Working through substitutions in a designed minibinder, one trial at a time

The target is the Secretion system C-terminal sorting domain-containing protein from unclassified Bacteroidota; the sequence used here may be just one domain of it.

Target sequence: MHSDDSTNSKMGGTSLGNSLNRIYGLEITATPNPARVYVAFNYQLPDNNPESIISITDMAGKEIQHFAVSGNQGQYVWDIRNVKSGVYIYTLTSCGLQKTGKVVIN

Starting binder, 63 residues: SNDEDLSDNAFFLKYRKKFRKAKEEGKTKEILKEVKKAYERRKEQLDDEFKDMFELLLEEIES

All the structures and binding effects described here are computed predictions, and nothing has been measured.

The first trial is R20T, on the binder's first helix. In the starting design, which is the working design for now, Arg20 lies against the target's Gly61 and Lys62. For the R20T variant, the interface with the target is predicted to bind better, so Thr20 is carried forward. The model now shows the threonine side chain hydrogen-bonding to the backbone of the target's Ala60. A likely reason is charge: arginine and Lys62 are both positive, and the substitution takes away that repulsion while adding a polar contact.

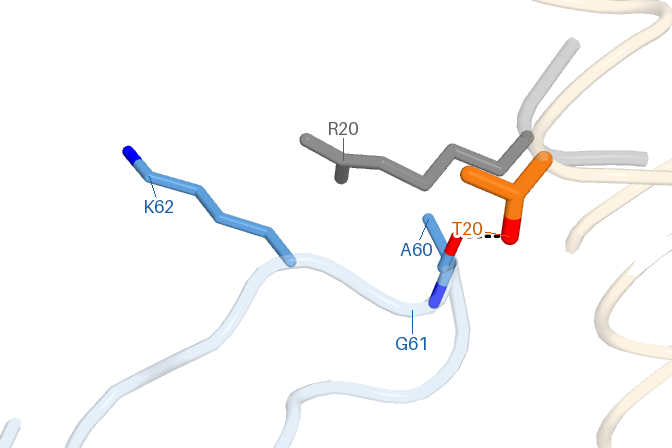
Close-up of R20T, with the old side chain in gray, the new one in orange and the target's Ala60, Gly61 and Lys62 in blue. Throughout, dashed lines are the polar contacts of just the one model drawn; the text follows the consensus of the predictions, so the two can differ.

Next comes T20H, at the same position. The working design's Thr20 makes that side-chain hydrogen bond to the backbone of the target's Ala60. With T20H, this is probably a much worse binder, going by the model, and Thr20 stays. The odd part is that His20 is drawn making the same hydrogen bond to Ala60, so the listed contacts don't explain the drop. Histidine is much bulkier than threonine, which may matter here, but that is only a guess.

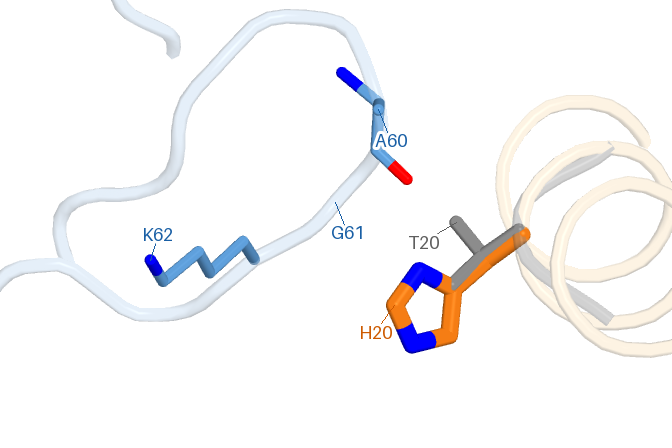
Close-up of T20H, the old binder laid onto the new pose, with the target's Ala60, Gly61 and Lys62.

The third trial is R16G, one helical turn before position 20. Arg16 is a busy residue in the working design: its side chain hydrogen-bonds to the target's Thr57 and to the backbone of Asp58, and it also rests against Gly61. Introducing R16G is predicted to lower binding to the target by a large margin, so Arg16 is kept. The model can't settle on a trustworthy placement for this variant. Glycine has no side chain to make any of those contacts, which probably accounts for much of the loss.

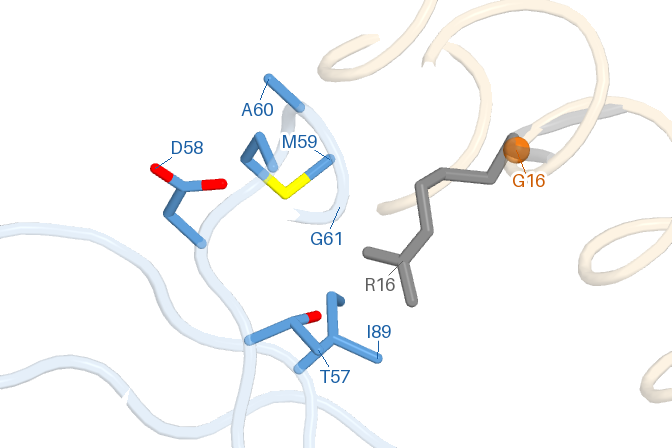
Close-up of R16G, the variant laid onto the earlier design's pose, with the target's Thr57, Asp58, Met59, Ala60, Gly61 and Ile89.

R16S tries the same spot with a small polar side chain. What's at stake is again Arg16's hydrogen bonds to the target's Thr57 and the Asp58 backbone, plus its contact with Gly61. I'd call R16S a clear loser for binding the target, as far as the predictions go, and the working design is unchanged. Once more there is no reliable pose to read contacts from. Serine is polar but much shorter than arginine, so it probably can't cover the same ground.

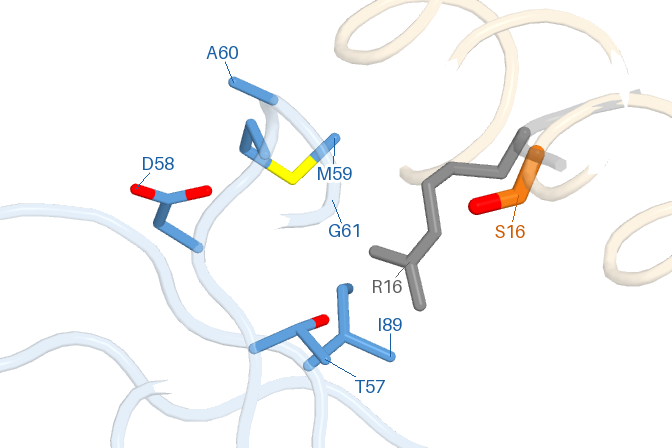
Close-up of R16S, with the target's Thr57, Asp58, Met59, Ala60, Gly61 and Ile89.

E49A moves to the third helix. Glu49 only grazes the target in the working design, near Thr100, Gly101 and Lys102. One would expect the E49A variant, compared with the working design, to bind the target far more weakly, so Glu49 stays. The model again gives no dependable placement, so there are no new contacts to compare. One plausible factor is charge, since alanine removes a negative side chain that sits close to the positive Lys102. The light contact alone wouldn't have suggested so large an effect.

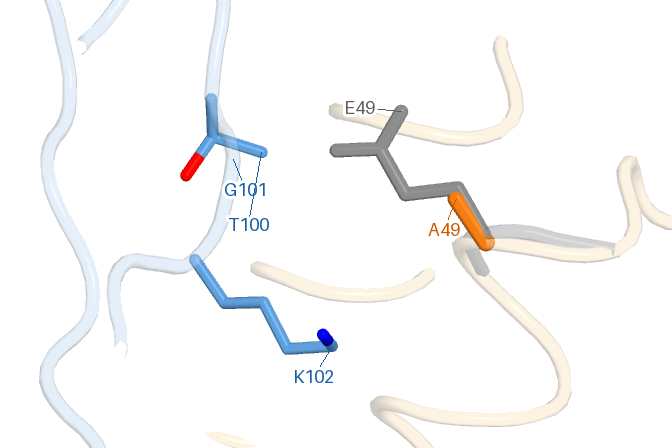
Close-up of E49A, the variant laid onto the earlier design's pose, with the target's Thr100, Gly101 and Lys102.

R16Q returns to the first helix. Arg16 still holds the target's Thr57 and the backbone of Asp58 through hydrogen bonds, and touches Gly61. For the R16Q variant, the interface with the target is predicted to bind better, and Gln16 joins Thr20 in the working design. Glutamine keeps the bond to Thr57, the bond to the Asp58 backbone and the contact with Gly61, and adds a hydrogen bond to the backbone of Met59. It is uncharged yet still long and polar, which seems to be enough for this patch, whereas glycine and serine fall short.

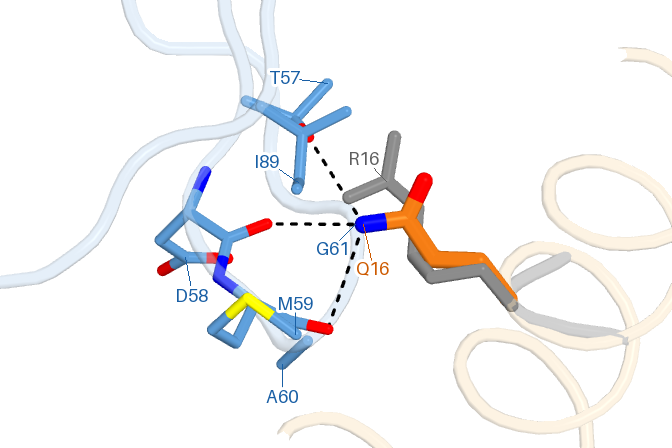
Close-up of R16Q, the old binder laid onto the new pose, with the target's Thr57, Asp58, Met59, Ala60, Gly61 and Ile89.

L13M is also on the first helix. Leu13 makes light contact with the target's Thr91, Gln98 and Thr100. The L13M variant is probably a much worse binder by the model's reckoning, so leucine is retained. Met13 makes the same light contact with the same three residues, and both side chains are greasy and similar in size. The contacts don't explain this result, and I wouldn't build a story on it.

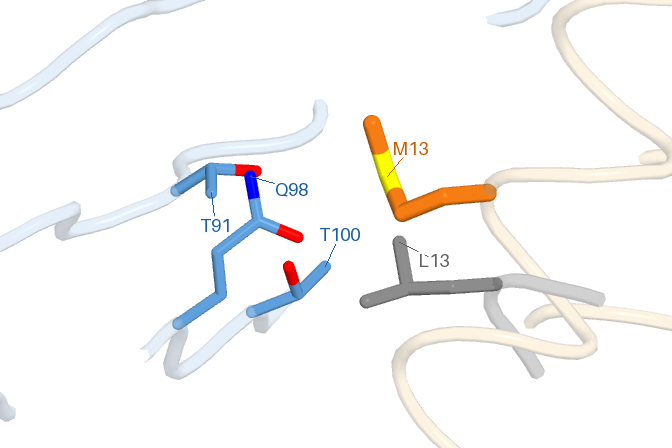
Close-up of L13M, with the target's Thr91, Gln98 and Thr100.

N9S sits near the start of the first helix. Asn9's side chain hydrogen-bonds to the backbone of the target's Gln98 and Thr100, and it rests against Gln98, Lys99 and Thr100. Introducing N9S is predicted to raise binding to the target, so Ser9 is carried forward with Gln16 and Thr20. Serine keeps the side-chain bond to the Thr100 backbone and the contact with Lys99 and Thr100, but loses the bond to Gln98. Meanwhile the loop just before it gains contacts: Asp5 pairs backbone to backbone with Gly17, Leu6's backbone hydrogen-bonds to Ser15, and Ser7 meets Asn18. The smaller side chain may let the loop sit closer, which would make up for the lost bond.

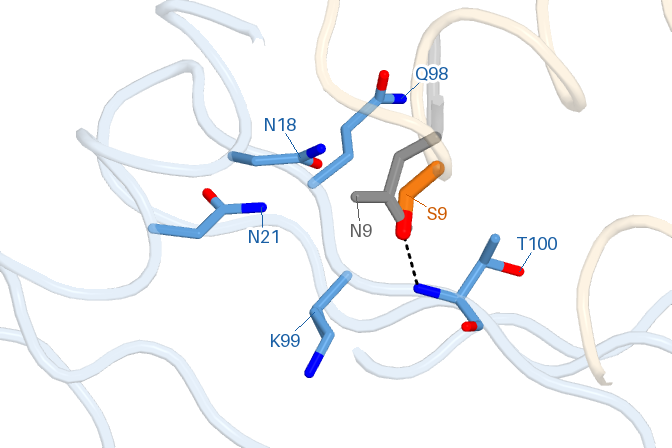
Close-up of N9S, with the target's Asn18, Asn21, Gln98, Lys99 and Thr100.

E4M is in that leading loop. Glu4 makes only slight contact with the target's Ser15. I'd call E4M neutral for binding the target, on the predicted ranking, and the working design keeps Glu4. Met4 touches Ser15 just as lightly. Swapping a charged side chain for a greasy one probably matters little where so little contact is made.

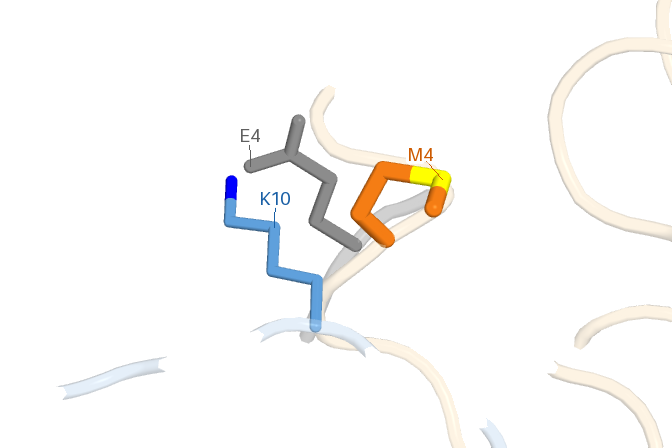
Close-up of E4M, with the target's Lys10.

L57I is on the third helix, where Leu57 brushes the target's Met59. One would expect the L57I variant, compared with the working design, to bind the target about as tightly, and Leu57 is kept. Ile57 sits more firmly against Met59. Elsewhere Glu49 picks up a side-chain hydrogen bond to the Lys102 backbone and Met53 reaches Ile89, while Glu60 loses Ala60. Leucine and isoleucine are equally greasy and the same size, which fits a result this flat.

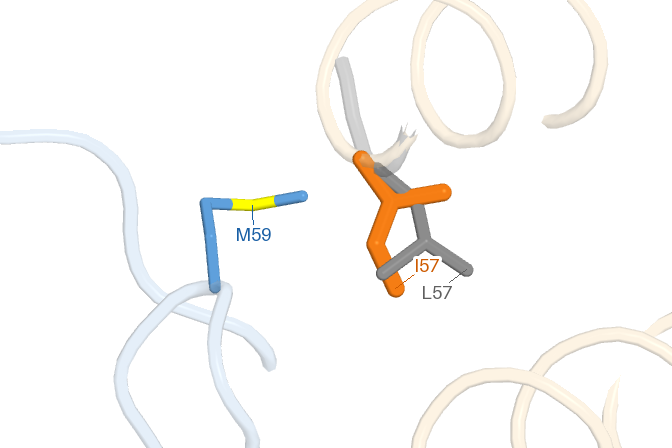
Close-up of L57I, with the target's Met59.

D5I goes back to the loop, where Asp5 pairs backbone to backbone with the target's Gly17. For the D5I variant, the interface with the target is predicted to bind no differently, so Asp5 stays. Ile5 makes the same backbone pairing, and Met53 newly touches Thr100. The contact at position 5 doesn't involve the side chain, which likely explains why such a drastic change in chemistry goes unnoticed.

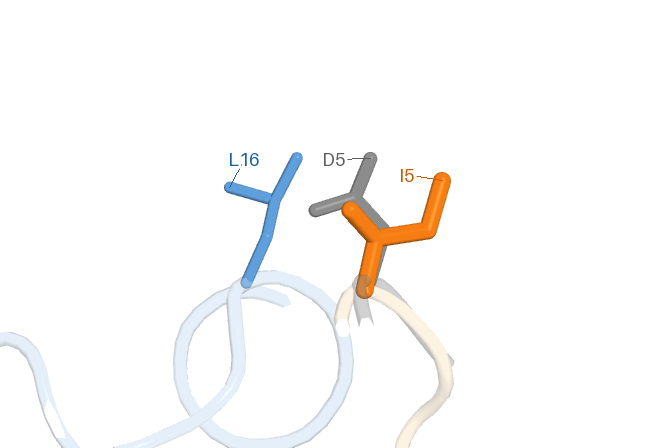
Close-up of D5I, with the target's Leu16.

F50I is on the third helix, where Phe50 lies against the target's Thr100. F50I is probably a neutral change, according to the model, and Phe50 remains. Ile50 has a weaker hold on Thr100, as you'd expect from a smaller side chain. In exchange, Glu49 hydrogen-bonds to the Lys102 backbone and Met53 reaches Ile89 and Thr100, though Glu60 lets go of Ala60. Those gains may offset the losses.

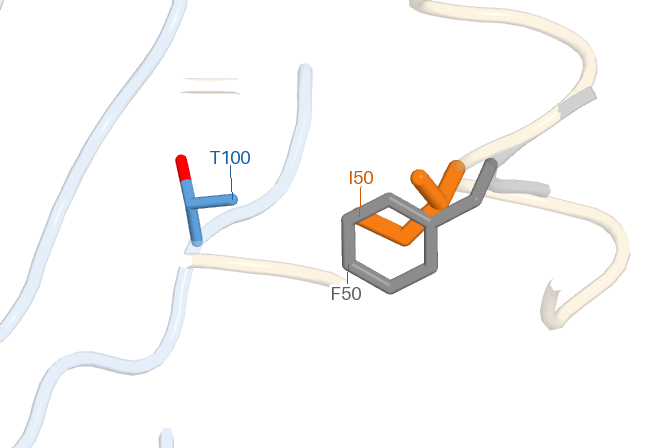
Close-up of F50I, with the target's Thr100.

A10V is on the first helix, where Ala10 just reaches the target's Gln98. Introducing A10V is predicted to leave binding to the target intact, and the working design keeps alanine. Val10 has the same faint contact with Gln98. The slightly larger greasy side chain apparently finds nothing more to hold.

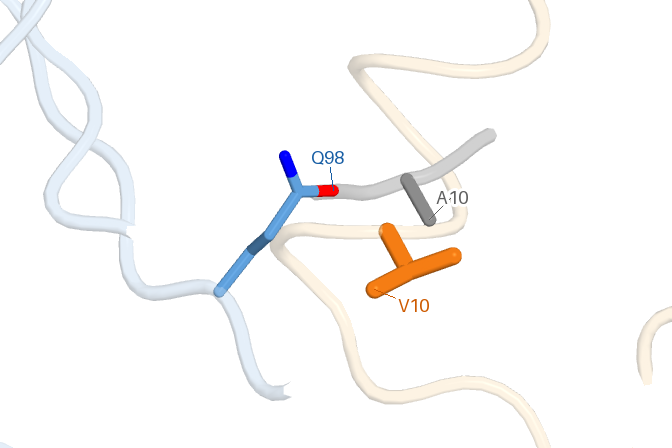
Close-up of A10V, with the target's Gln98.

L57M revisits the third helix, with Leu57 still lightly touching the target's Met59. I'd call L57M neutral for binding the target, as predicted, so Leu57 stays put. Met57 touches Met59 just as lightly. Around it, Glu49 bonds to the Lys102 backbone, Met53 meets Ile89 and Leu56 meets Val87, while Glu60 loses Ala60. Another flexible, greasy side chain of similar size seems to be acceptable here.

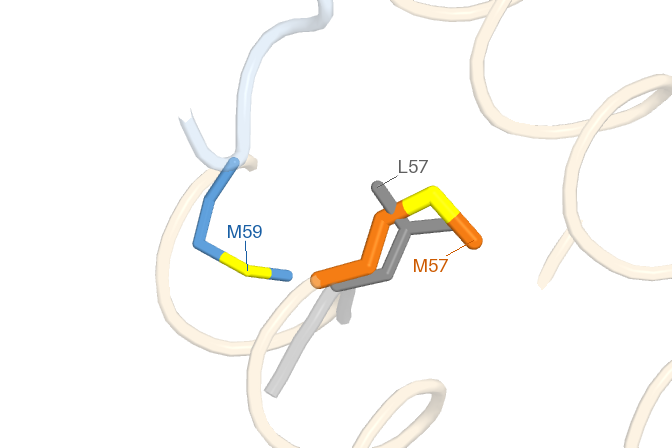
Close-up of L57M, with the target's Met59.

L57Y puts an aromatic ring in place of Leu57 and its light contact with the target's Met59. One would expect the L57Y variant, compared with the working design, to bind the target far more weakly, and it isn't adopted. Tyr57 does sit more firmly against Met59, and Met53 gains Ile89. But Leu13 loses Thr100, and Gln16 loses its hydrogen bonds to both Thr57 and the Asp58 backbone. The bulkier ring may be shifting the binder and costing contacts on the first helix.

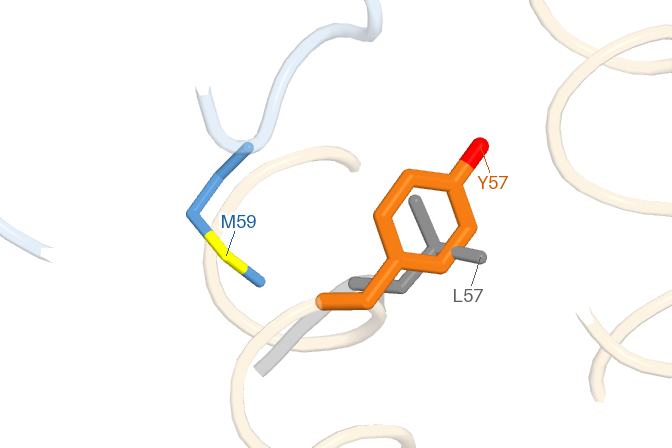
Close-up of L57Y, with the target's Met59.

L57W places a still larger aromatic at the same position, again replacing a leucine that only brushes the target's Met59. For the L57W variant, the interface with the target is predicted to bind much worse, so Leu57 is retained. Trp57 rests against Met59 and its side chain hydrogen-bonds to the Met59 backbone, and Ser9 gains Gln98. Against that, Leu13 loses Thr91 and Thr100, and Gln16 loses its bond to Thr57. Size is again the likely culprit, since the local contacts actually improve.

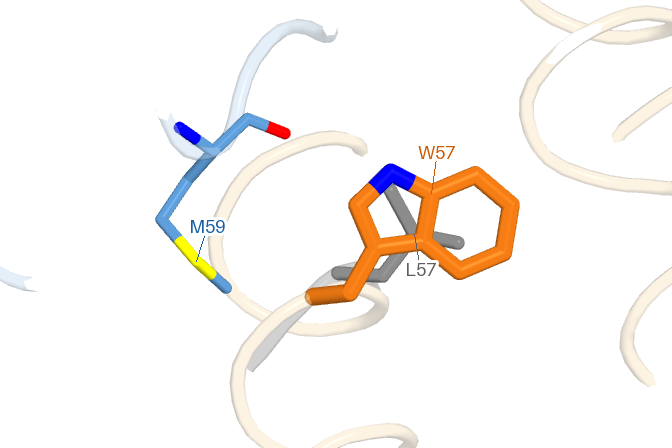
Close-up of L57W, with the target's Met59.

Q45K is on the second helix, where Gln45 has a marginal contact with the target's Gly13. Q45K is probably a neutral change in the model's view, and Gln45 is kept. Lys45 has no lasting contact with the target. With so little to lose, the added positive charge seems not to matter.

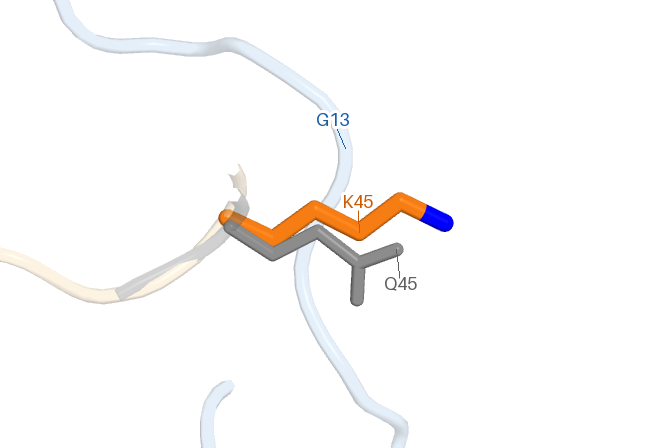
Close-up of Q45K, with the target's Gly13.

L13R tests position 13 again. In the working design Leu13 rests against the target's Thr91, Gln98 and Thr100. Introducing L13R is predicted to leave binding to the target intact, and leucine stays in the working design. Arg13 keeps only Thr100, while Ser9 gains Gln98. Arginine is long enough to stay in touch with the surface, but that doesn't explain why it fares so much better than methionine did.

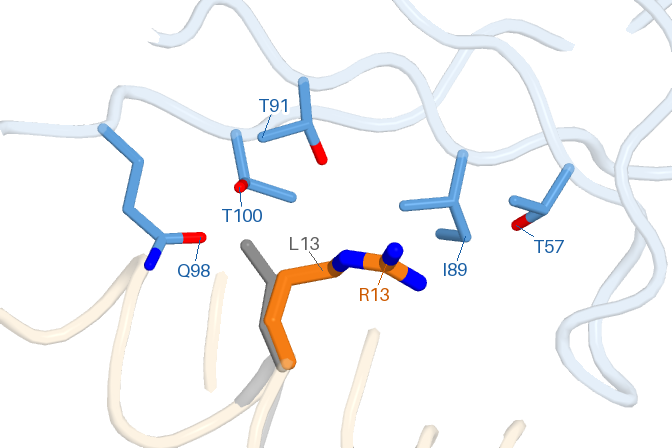
Close-up of L13R, with the target's Thr57, Ile89, Thr91, Gln98 and Thr100.

F19Y is on the first helix, where Phe19 lies against the target's Ala60. I'd call F19Y neutral for binding the target, again as a prediction, so the working design is unchanged. Tyr19 rests against Ala60 in the same way. The aromatic ring is common to both, and the extra hydroxyl makes no listed contact.

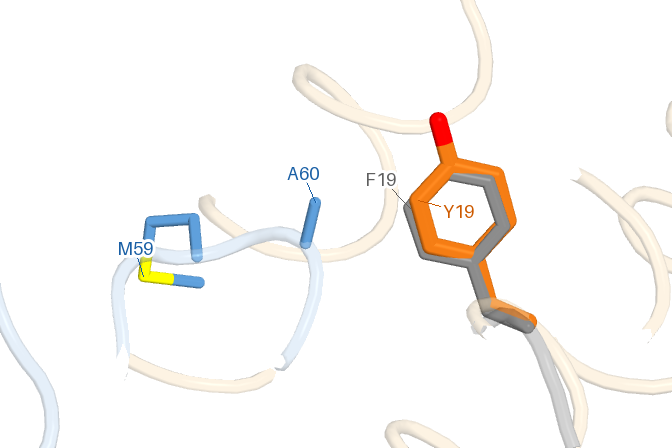
Close-up of F19Y, with the target's Met59 and Ala60.

The overall best is therefore the design carrying R20T, R16Q and N9S together, predicted to bind far better than the start.

Final binder: SNDEDLSDSAFFLKYQKKFTKAKEEGKTKEILKEVKKAYERRKEQLDDEFKDMFELLLEEIES

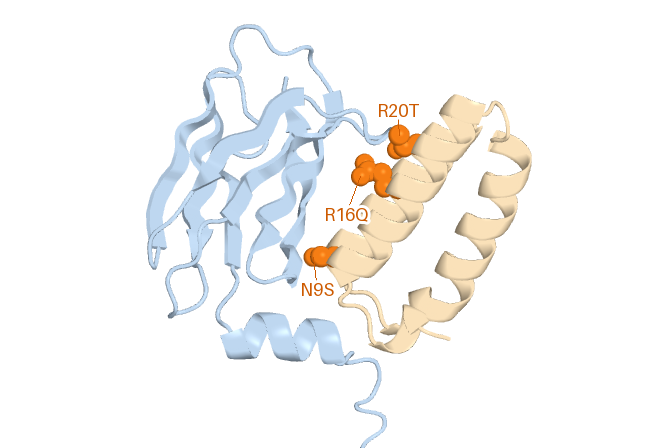
The whole final complex, target in pale blue and binder in pale orange, with the side chains that differ from the start as orange spheres.

So what does this target want from a binder? The predictions favor a first helix that meets the 57 to 61 stretch with uncharged polar side chains. Position 16 needs one long enough to reach Thr57 and the backbone of Asp58 and Met59: glutamine beats arginine, and glycine and serine are both far worse. At position 20, threonine does better than arginine or histidine, so a compact polar residue looks preferable. At position 9, small, polar serine is favored over asparagine, possibly because the neighboring loop then gains contacts with Ser15, Gly17 and Asn18.

On the third helix, position 57 accepts leucine, isoleucine or methionine beside Met59, but tyrosine and tryptophan are best avoided, even though they touch Met59 more. Glu49 is worth keeping near Lys102, though only alanine was tried there. Phe50 can become isoleucine without a predicted penalty.

Positions 4, 5, 10, 19 and 45 each took the one substitution tried with little predicted change, so they look like places to adjust other properties. Position 13 remains a puzzle: arginine is tolerated and methionine isn't, and the contacts don't say why. The broader lesson is to judge a substitution by the whole interface, since a better local contact can come with losses elsewhere.